# Side-chain swaps in a minibinder against a bacterial RES domain protein

The target was a bacterial RES domain-containing protein, represented by a sequence that may cover only one of its domains.

Target sequence: MKLYRLTKTRYLSSAWSGYGAREGGGRWNNVGVSMVYASETASLTMLEILVHLQSAATLDAYTLLCVEVPDGLIQWIDVTQLPENWRAAEAPAALREIGDAWISSGESVALRIPSALSPVEHNFLLNPDHPAFTELASRASHIPFMFDSRFGTAHS

The binder was a 65-residue miniprotein that faced the target with two helices.

Starting binder sequence: MTIREQLRLLKRLIRAHARERYGDDAEAIAALVRWLKGEVRERFRVNKGASEEDLAFLMDDAGDE

Modelled complex:
């Protein structure tokens, strides 16, 4: 299965480390837990990044990463275990506990989670500490990307 | 990037994404576009302090041309 991740090109060397999530926490991880976030489609990862981009953000060059993960290394989250407010803009702590427990389990390379943004699509959590992860990530494709503000402003 | 510029890019990306997912199914495209705009609106209102004018721009169907 192909999974997509968007990272600033200047951070490409650490794109698969989970460092950003470990430092700042995320919707599905507490601070101190290394986790890599990916999406079902390239356009979903672009939407996910852009909705969280700071208004004073530097629009750096990005790299679109595509990693192929064998289906046997993907678990699906049990959506019946999610709290009723799992889609809230402020993620409930229970989501971070679920993500942390999955990382600690080492059971799979990827966990398929529902997207809080898109009701018909999924995001994926990737475990950078899983034994199979480094080789899969080493085979990822890289595509230069910019949030094409020049096309967005017209007058190109 | 200003808030208005971010919303302009999001309008175009939302529509392009919905078309890629649903092809020529106009009802499904419109439904996903409406849903995604609603989610973006709430996040920009709560987390970025977007003005009512910026949020109205986001919700306007004709504004990305």

The site on the target comprised a helix running through S43, L47 and V51, the loop following it, a second loop from A116 to E121, and residues near R87 and F147. All structures and binding changes described here were predicted by computation, and none was measured. Each variant was built on the current lead, the best design up to that point, and compared with it.

## The central helix and the 116–121 loop of the target

The first swap, V40K, replaced a valine in binder helix 2 that only grazed target V51. It was computed to be strongly unfavorable, and no reliable bound arrangement emerged. A long, charged side chain probably fitted poorly in this nonpolar setting.

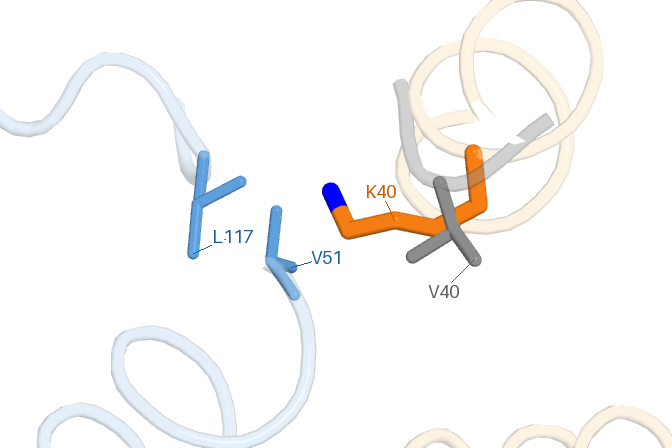
The V40K swap near target V51 and L117, with the old side chain in gray, the new one in orange and target residues in blue. Only one of the repeated predictions is pictured each time, with dashes for its possible hydrogen bonds; the discussion ignores those that don't recur across predictions.

In R21K+E65Q, the helix 1 arginine had rested against target V120 and hydrogen-bonded to its backbone, while the terminal glutamate had no lasting target contact. The pair was computed to be favorable and became the current lead. Binder K21 packed against target V120 and E121, and Q65 stayed clear. Elsewhere, binder Q6 gained a contact with target S55, and binder F44 lost one with target V51. Lysine may have suited the acidic end of the loop, but neither swap was tested alone.

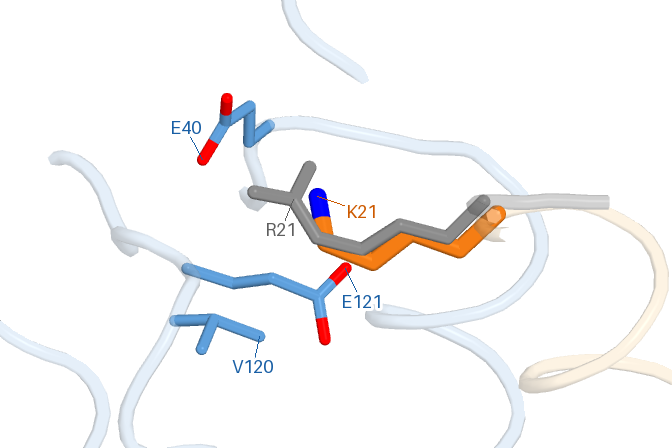
The R21K swap with target E40, V120 and E121.

I14T altered a helix 1 isoleucine in marginal contact with target L47. The computed effect was highly unfavorable, leaving the binder's placement uncertain. The smaller, more polar threonine may have weakened packing within the binder itself.

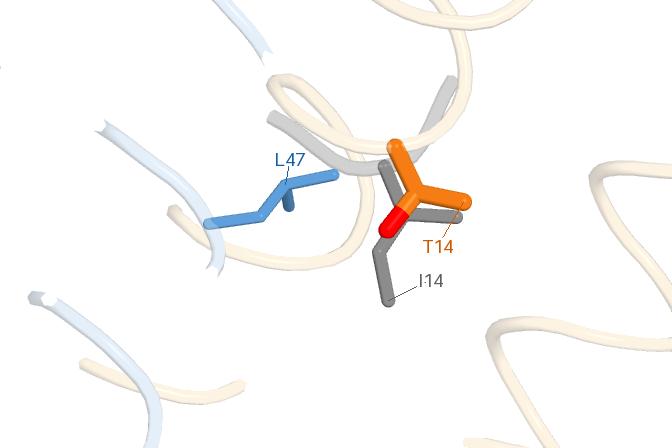
The I14T swap beside target L47.

L10F+R12I changed two helix 1 residues that had lain against target L50 and F151, respectively. This variant, too, was computed to be very unfavorable and yielded no dependable complex. Phenylalanine may have crowded the target helix, although the two effects could not be separated.

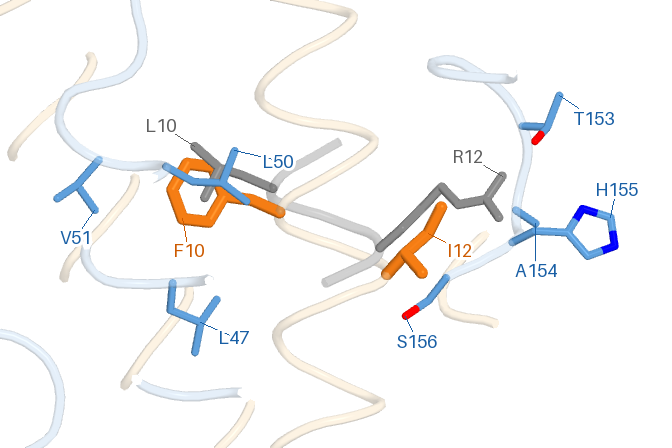
The L10F+R12I swaps with target L47, L50, V51 and T153 to S156.

## The surface around target R87

N47L replaced a helix 2 asparagine that had no consistent partner on the target. The swap was computed to be favorable and was carried forward. The new leucine packed against target A89, and binder K48 gained a hydrogen bond to the backbone of target V51. The added nonpolar contact, or leucine's greater tendency to form a helix, could explain the gain.

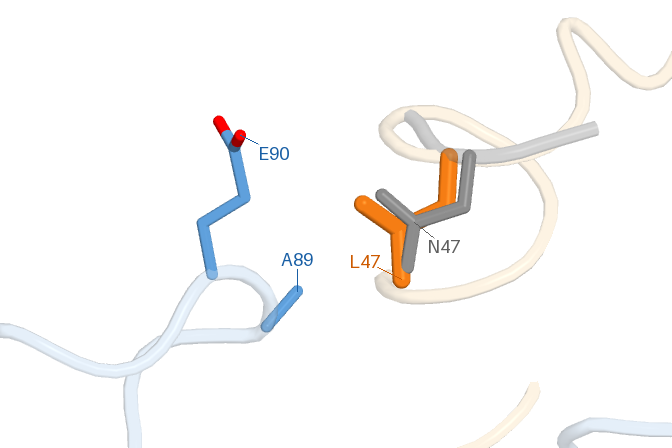
The N47L swap with target A89 and E90.

Binder W35, in helix 2, lay against target P119 and hydrogen-bonded to the backbone of target L117. Swapping it for histidine, W35H, was computed to be about neutral, so tryptophan stayed. Histidine kept the proline contact without the hydrogen bond, suggesting that a smaller ring sufficed.

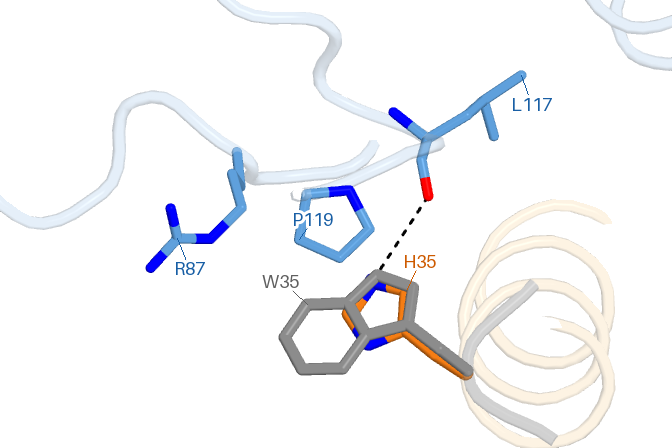
The W35H swap with target R87, L117 and P119.

W35K exchanged the same tryptophan, with its proline contact and hydrogen bond, for lysine. Here the computed change was unfavorable. Lysine still reached target P119 but placed a positive charge near target R87, which now formed a salt bridge with binder E39. Since histidine had lost the hydrogen bond at no evident cost, charge repulsion or loss of the ring was the likelier cause.

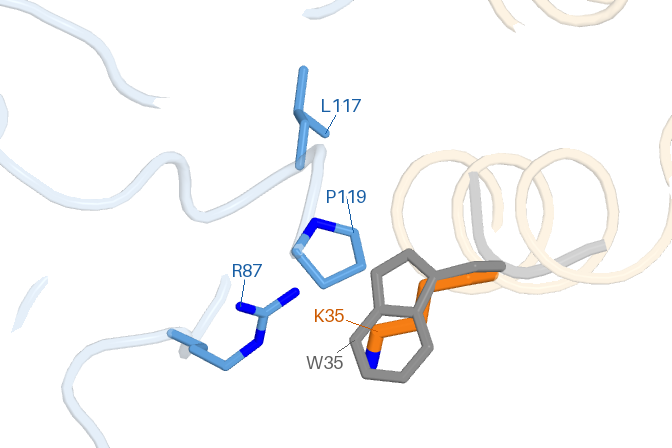
The W35K swap with target R87, L117 and P119.

## Packing along the two binder helices

L9W enlarged a helix 1 leucine that sat against target F147. It was computed to be markedly unfavorable, even though tryptophan touched target L50 and D148 as well as F147. The bulky ring probably disturbed the fit of the helix.

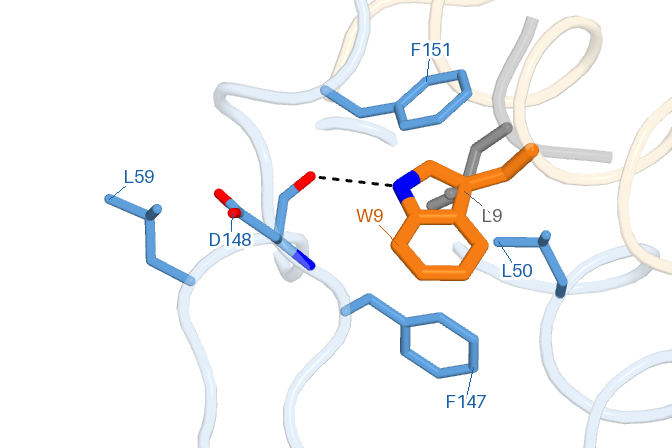
The L9W swap with target L50, L59, F147, D148 and F151.

R43N shortened a helix 2 arginine that packed against target V51 and L117 and hydrogen-bonded to the backbone of target A116, while lying near the like charge of target R27. The computed outcome was strongly unfavorable. Asparagine retained only the V51 contact, though binder K21 gained a salt bridge with target E40. Arginine's reach apparently outweighed any repulsion.

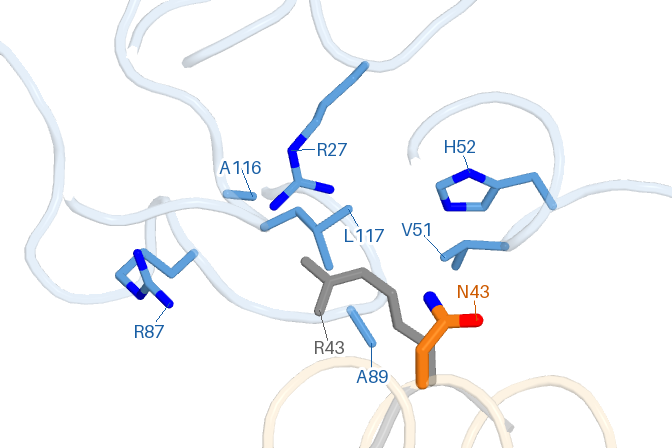
The R43N swap with target R27, V51, A116 and L117 among the residues drawn.

V40D put an acid in place of the binder valine that brushed target V51. The swap was computed to be severely unfavorable, with no trustworthy docking. Both charges had now fared badly here, suggesting that the position needed to remain nonpolar.

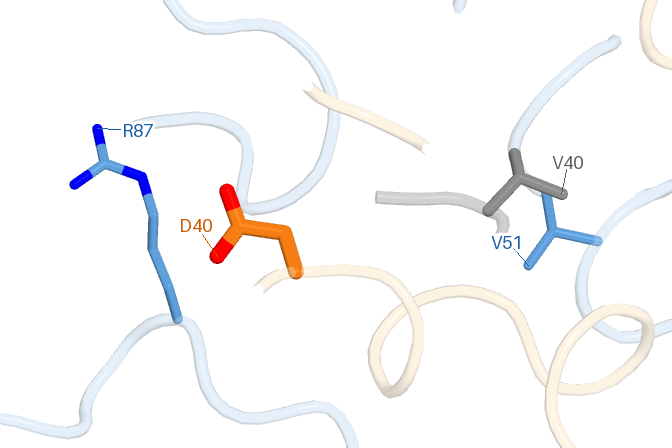
The V40D variant laid onto the earlier design's pose, with target V51 and R87.

L32W replaced a helix 2 leucine that nestled against target P119 and V120. By a wide margin, it was computed to be unfavorable. The new ring only skimmed target S118, V120 and E121. Binder W35 and V46 picked up contacts, while binder E39 lost its packing against target L117. The larger side chain seemed to have shifted the helix along the loop.

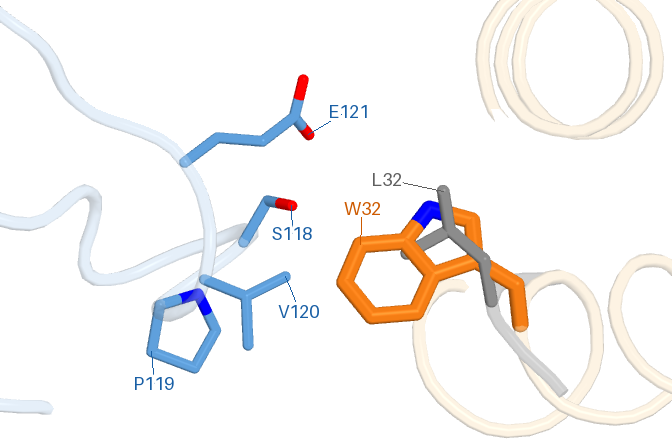
The L32W swap with target S118, P119, V120 and E121.

## The rim of the site

Binder K48, in helix 2, hydrogen-bonded to the backbone of target V51 and L53. Its replacement in K48F was computed to be unfavorable. Phenylalanine packed against target H52 and Q54, but having no hydrogen-bond donor in its side chain, it presumably could not compensate for the lost bonds.

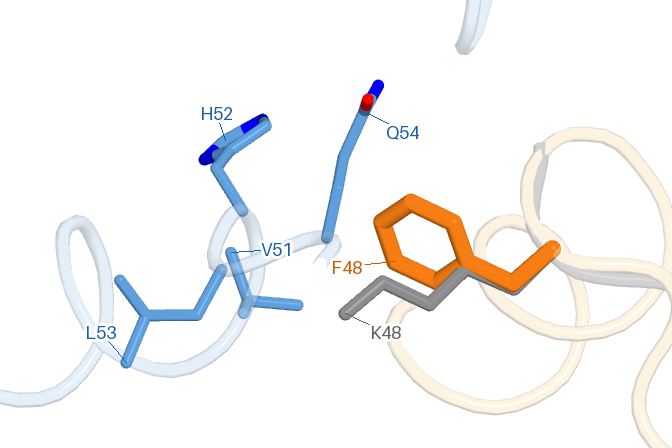
The K48F swap with target V51, H52, L53 and Q54.

R12M changed a helix 1 arginine that had no persistent target contact in the current lead. Computed binding was essentially unchanged, and the swap was not kept. Methionine touched target F151, evidently to little effect. This tolerance hinted that L10F had caused the earlier pair's loss, although isoleucine might behave differently from methionine.

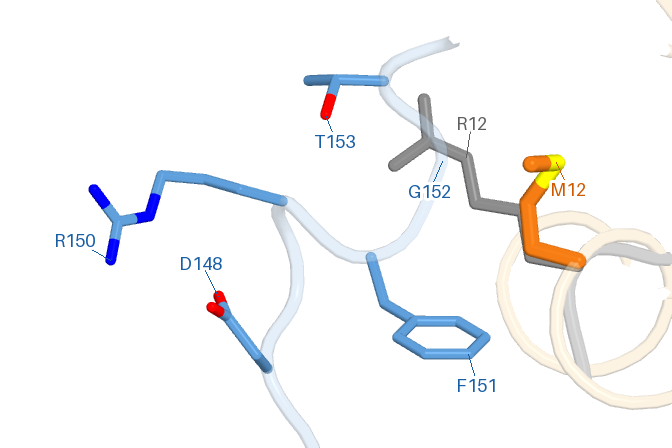
The R12M swap with target D148 and R150 to T153.

Q6H replaced a helix 1 glutamine that hydrogen-bonded to the backbone of target L53. It was computed to be strongly favorable and gave the new current lead. Histidine hydrogen-bonded to target S55 and the backbone of target L50, and packed against L50, L53 and S55. A flat ring bearing two nitrogens plausibly suited this mix of leucines and polar groups.

The changes extended further. Binder L13 gained a contact with target L50, and binder W35 and E39 engaged target R87. Meanwhile, binder L32, R43 and L47 lost their links to target V120, A116 and A89, respectively.

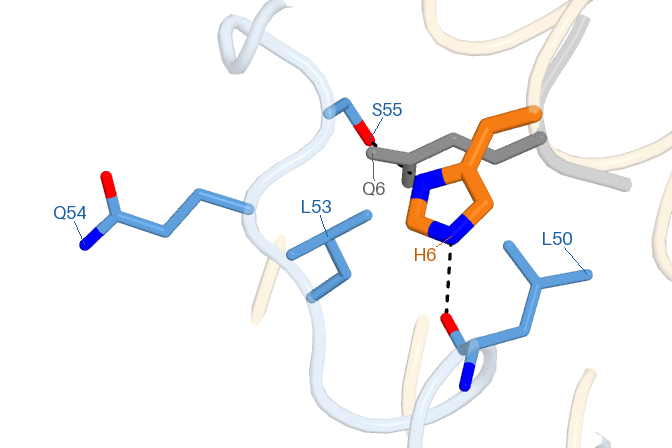
The Q6H swap with target L50, L53, Q54 and S55.

K48R exchanged the binder lysine, now bonded only to the backbone of target L53, for arginine. The result was computed to be neutral, and lysine remained. Arginine bonded to the backbone of both target H52 and L53, suggesting that either long, basic donor could serve.

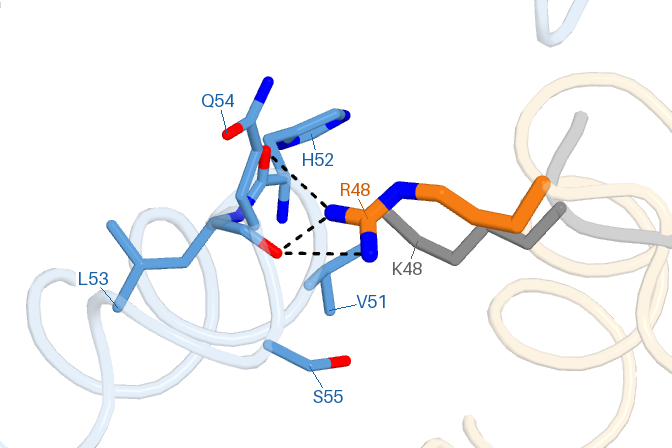
The K48R swap with target V51 to S55.

Y22L removed a helix 1 tyrosine at the edge of contact with target V120. The swap was computed to be unfavorable. Leucine made no stable target contact, although binder K21 and L32 gained interactions. The contacts did not readily explain the loss.

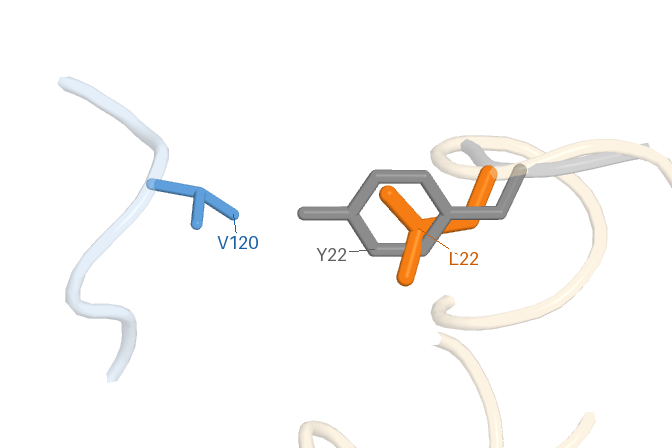
The Y22L swap beside target V120.

K48L substituted leucine for the binder lysine bonded to the backbone of target L53. Its computed effect was highly unfavorable. Leucine found no lasting partner, and binder W35 lost contact with target R87. Leucine apparently offered neither the hydrogen bonding of lysine and arginine nor the partial compensation of phenylalanine's packing.

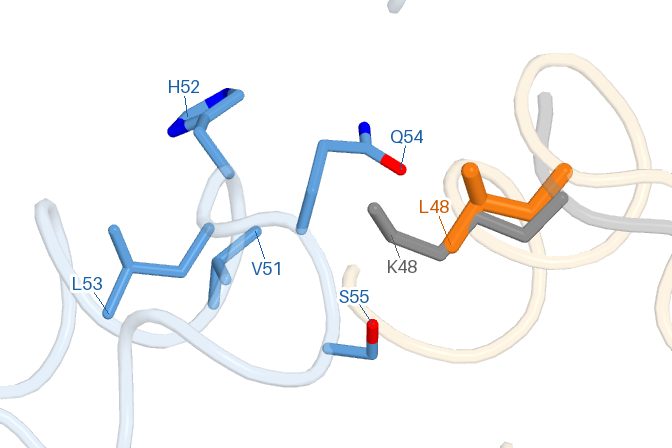
The K48L swap with target V51 to S55.

## What the target wants from a binder

The best design carried Q6H+R21K+N47L+E65Q. It was computed to be far more favorable than the starting binder, and its interface was predicted with confidence.

Final binder sequence: MTIREHLRLLKRLIRAHAREKYGDDAEAIAALVRWLKGEVRERFRVLKGASEEDLAFLMDDAGDQ

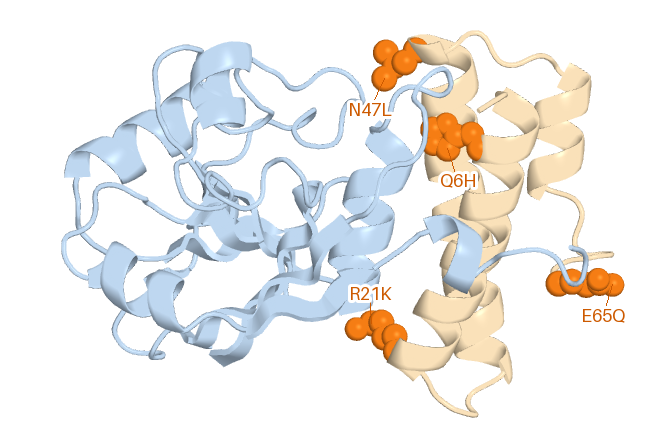
The final complex, with the target in pale blue, the binder in pale orange and side chains that differ from the start as orange spheres.

The predictions favored a nonpolar center, with binder L10, L13 and L36 covering target L47, L50, V51 and L117, surrounded by polar anchors. Binder H6 brought the largest predicted gain, combining packing with hydrogen bonds near target S55. Binder position 48 preferred lysine or arginine facing the target backbone, position 43 a long arginine, and position 35 a ring against target P119. Leucine was preferred to asparagine at binder position 47, and K21 and Q65 were supported only as a pair. Binder H17 bonded to target S43 and E121, and binder E39 paired with target R87, though neither was varied.

In the binder, the predictions argued against tryptophan at 9 or 32, charge at 40, lysine at 35, asparagine at 43, nonpolar side chains at 48 and the L10F+R12I pair. They also favored keeping I14 and Y22, which, like V40, mattered more than their faint target contacts suggested.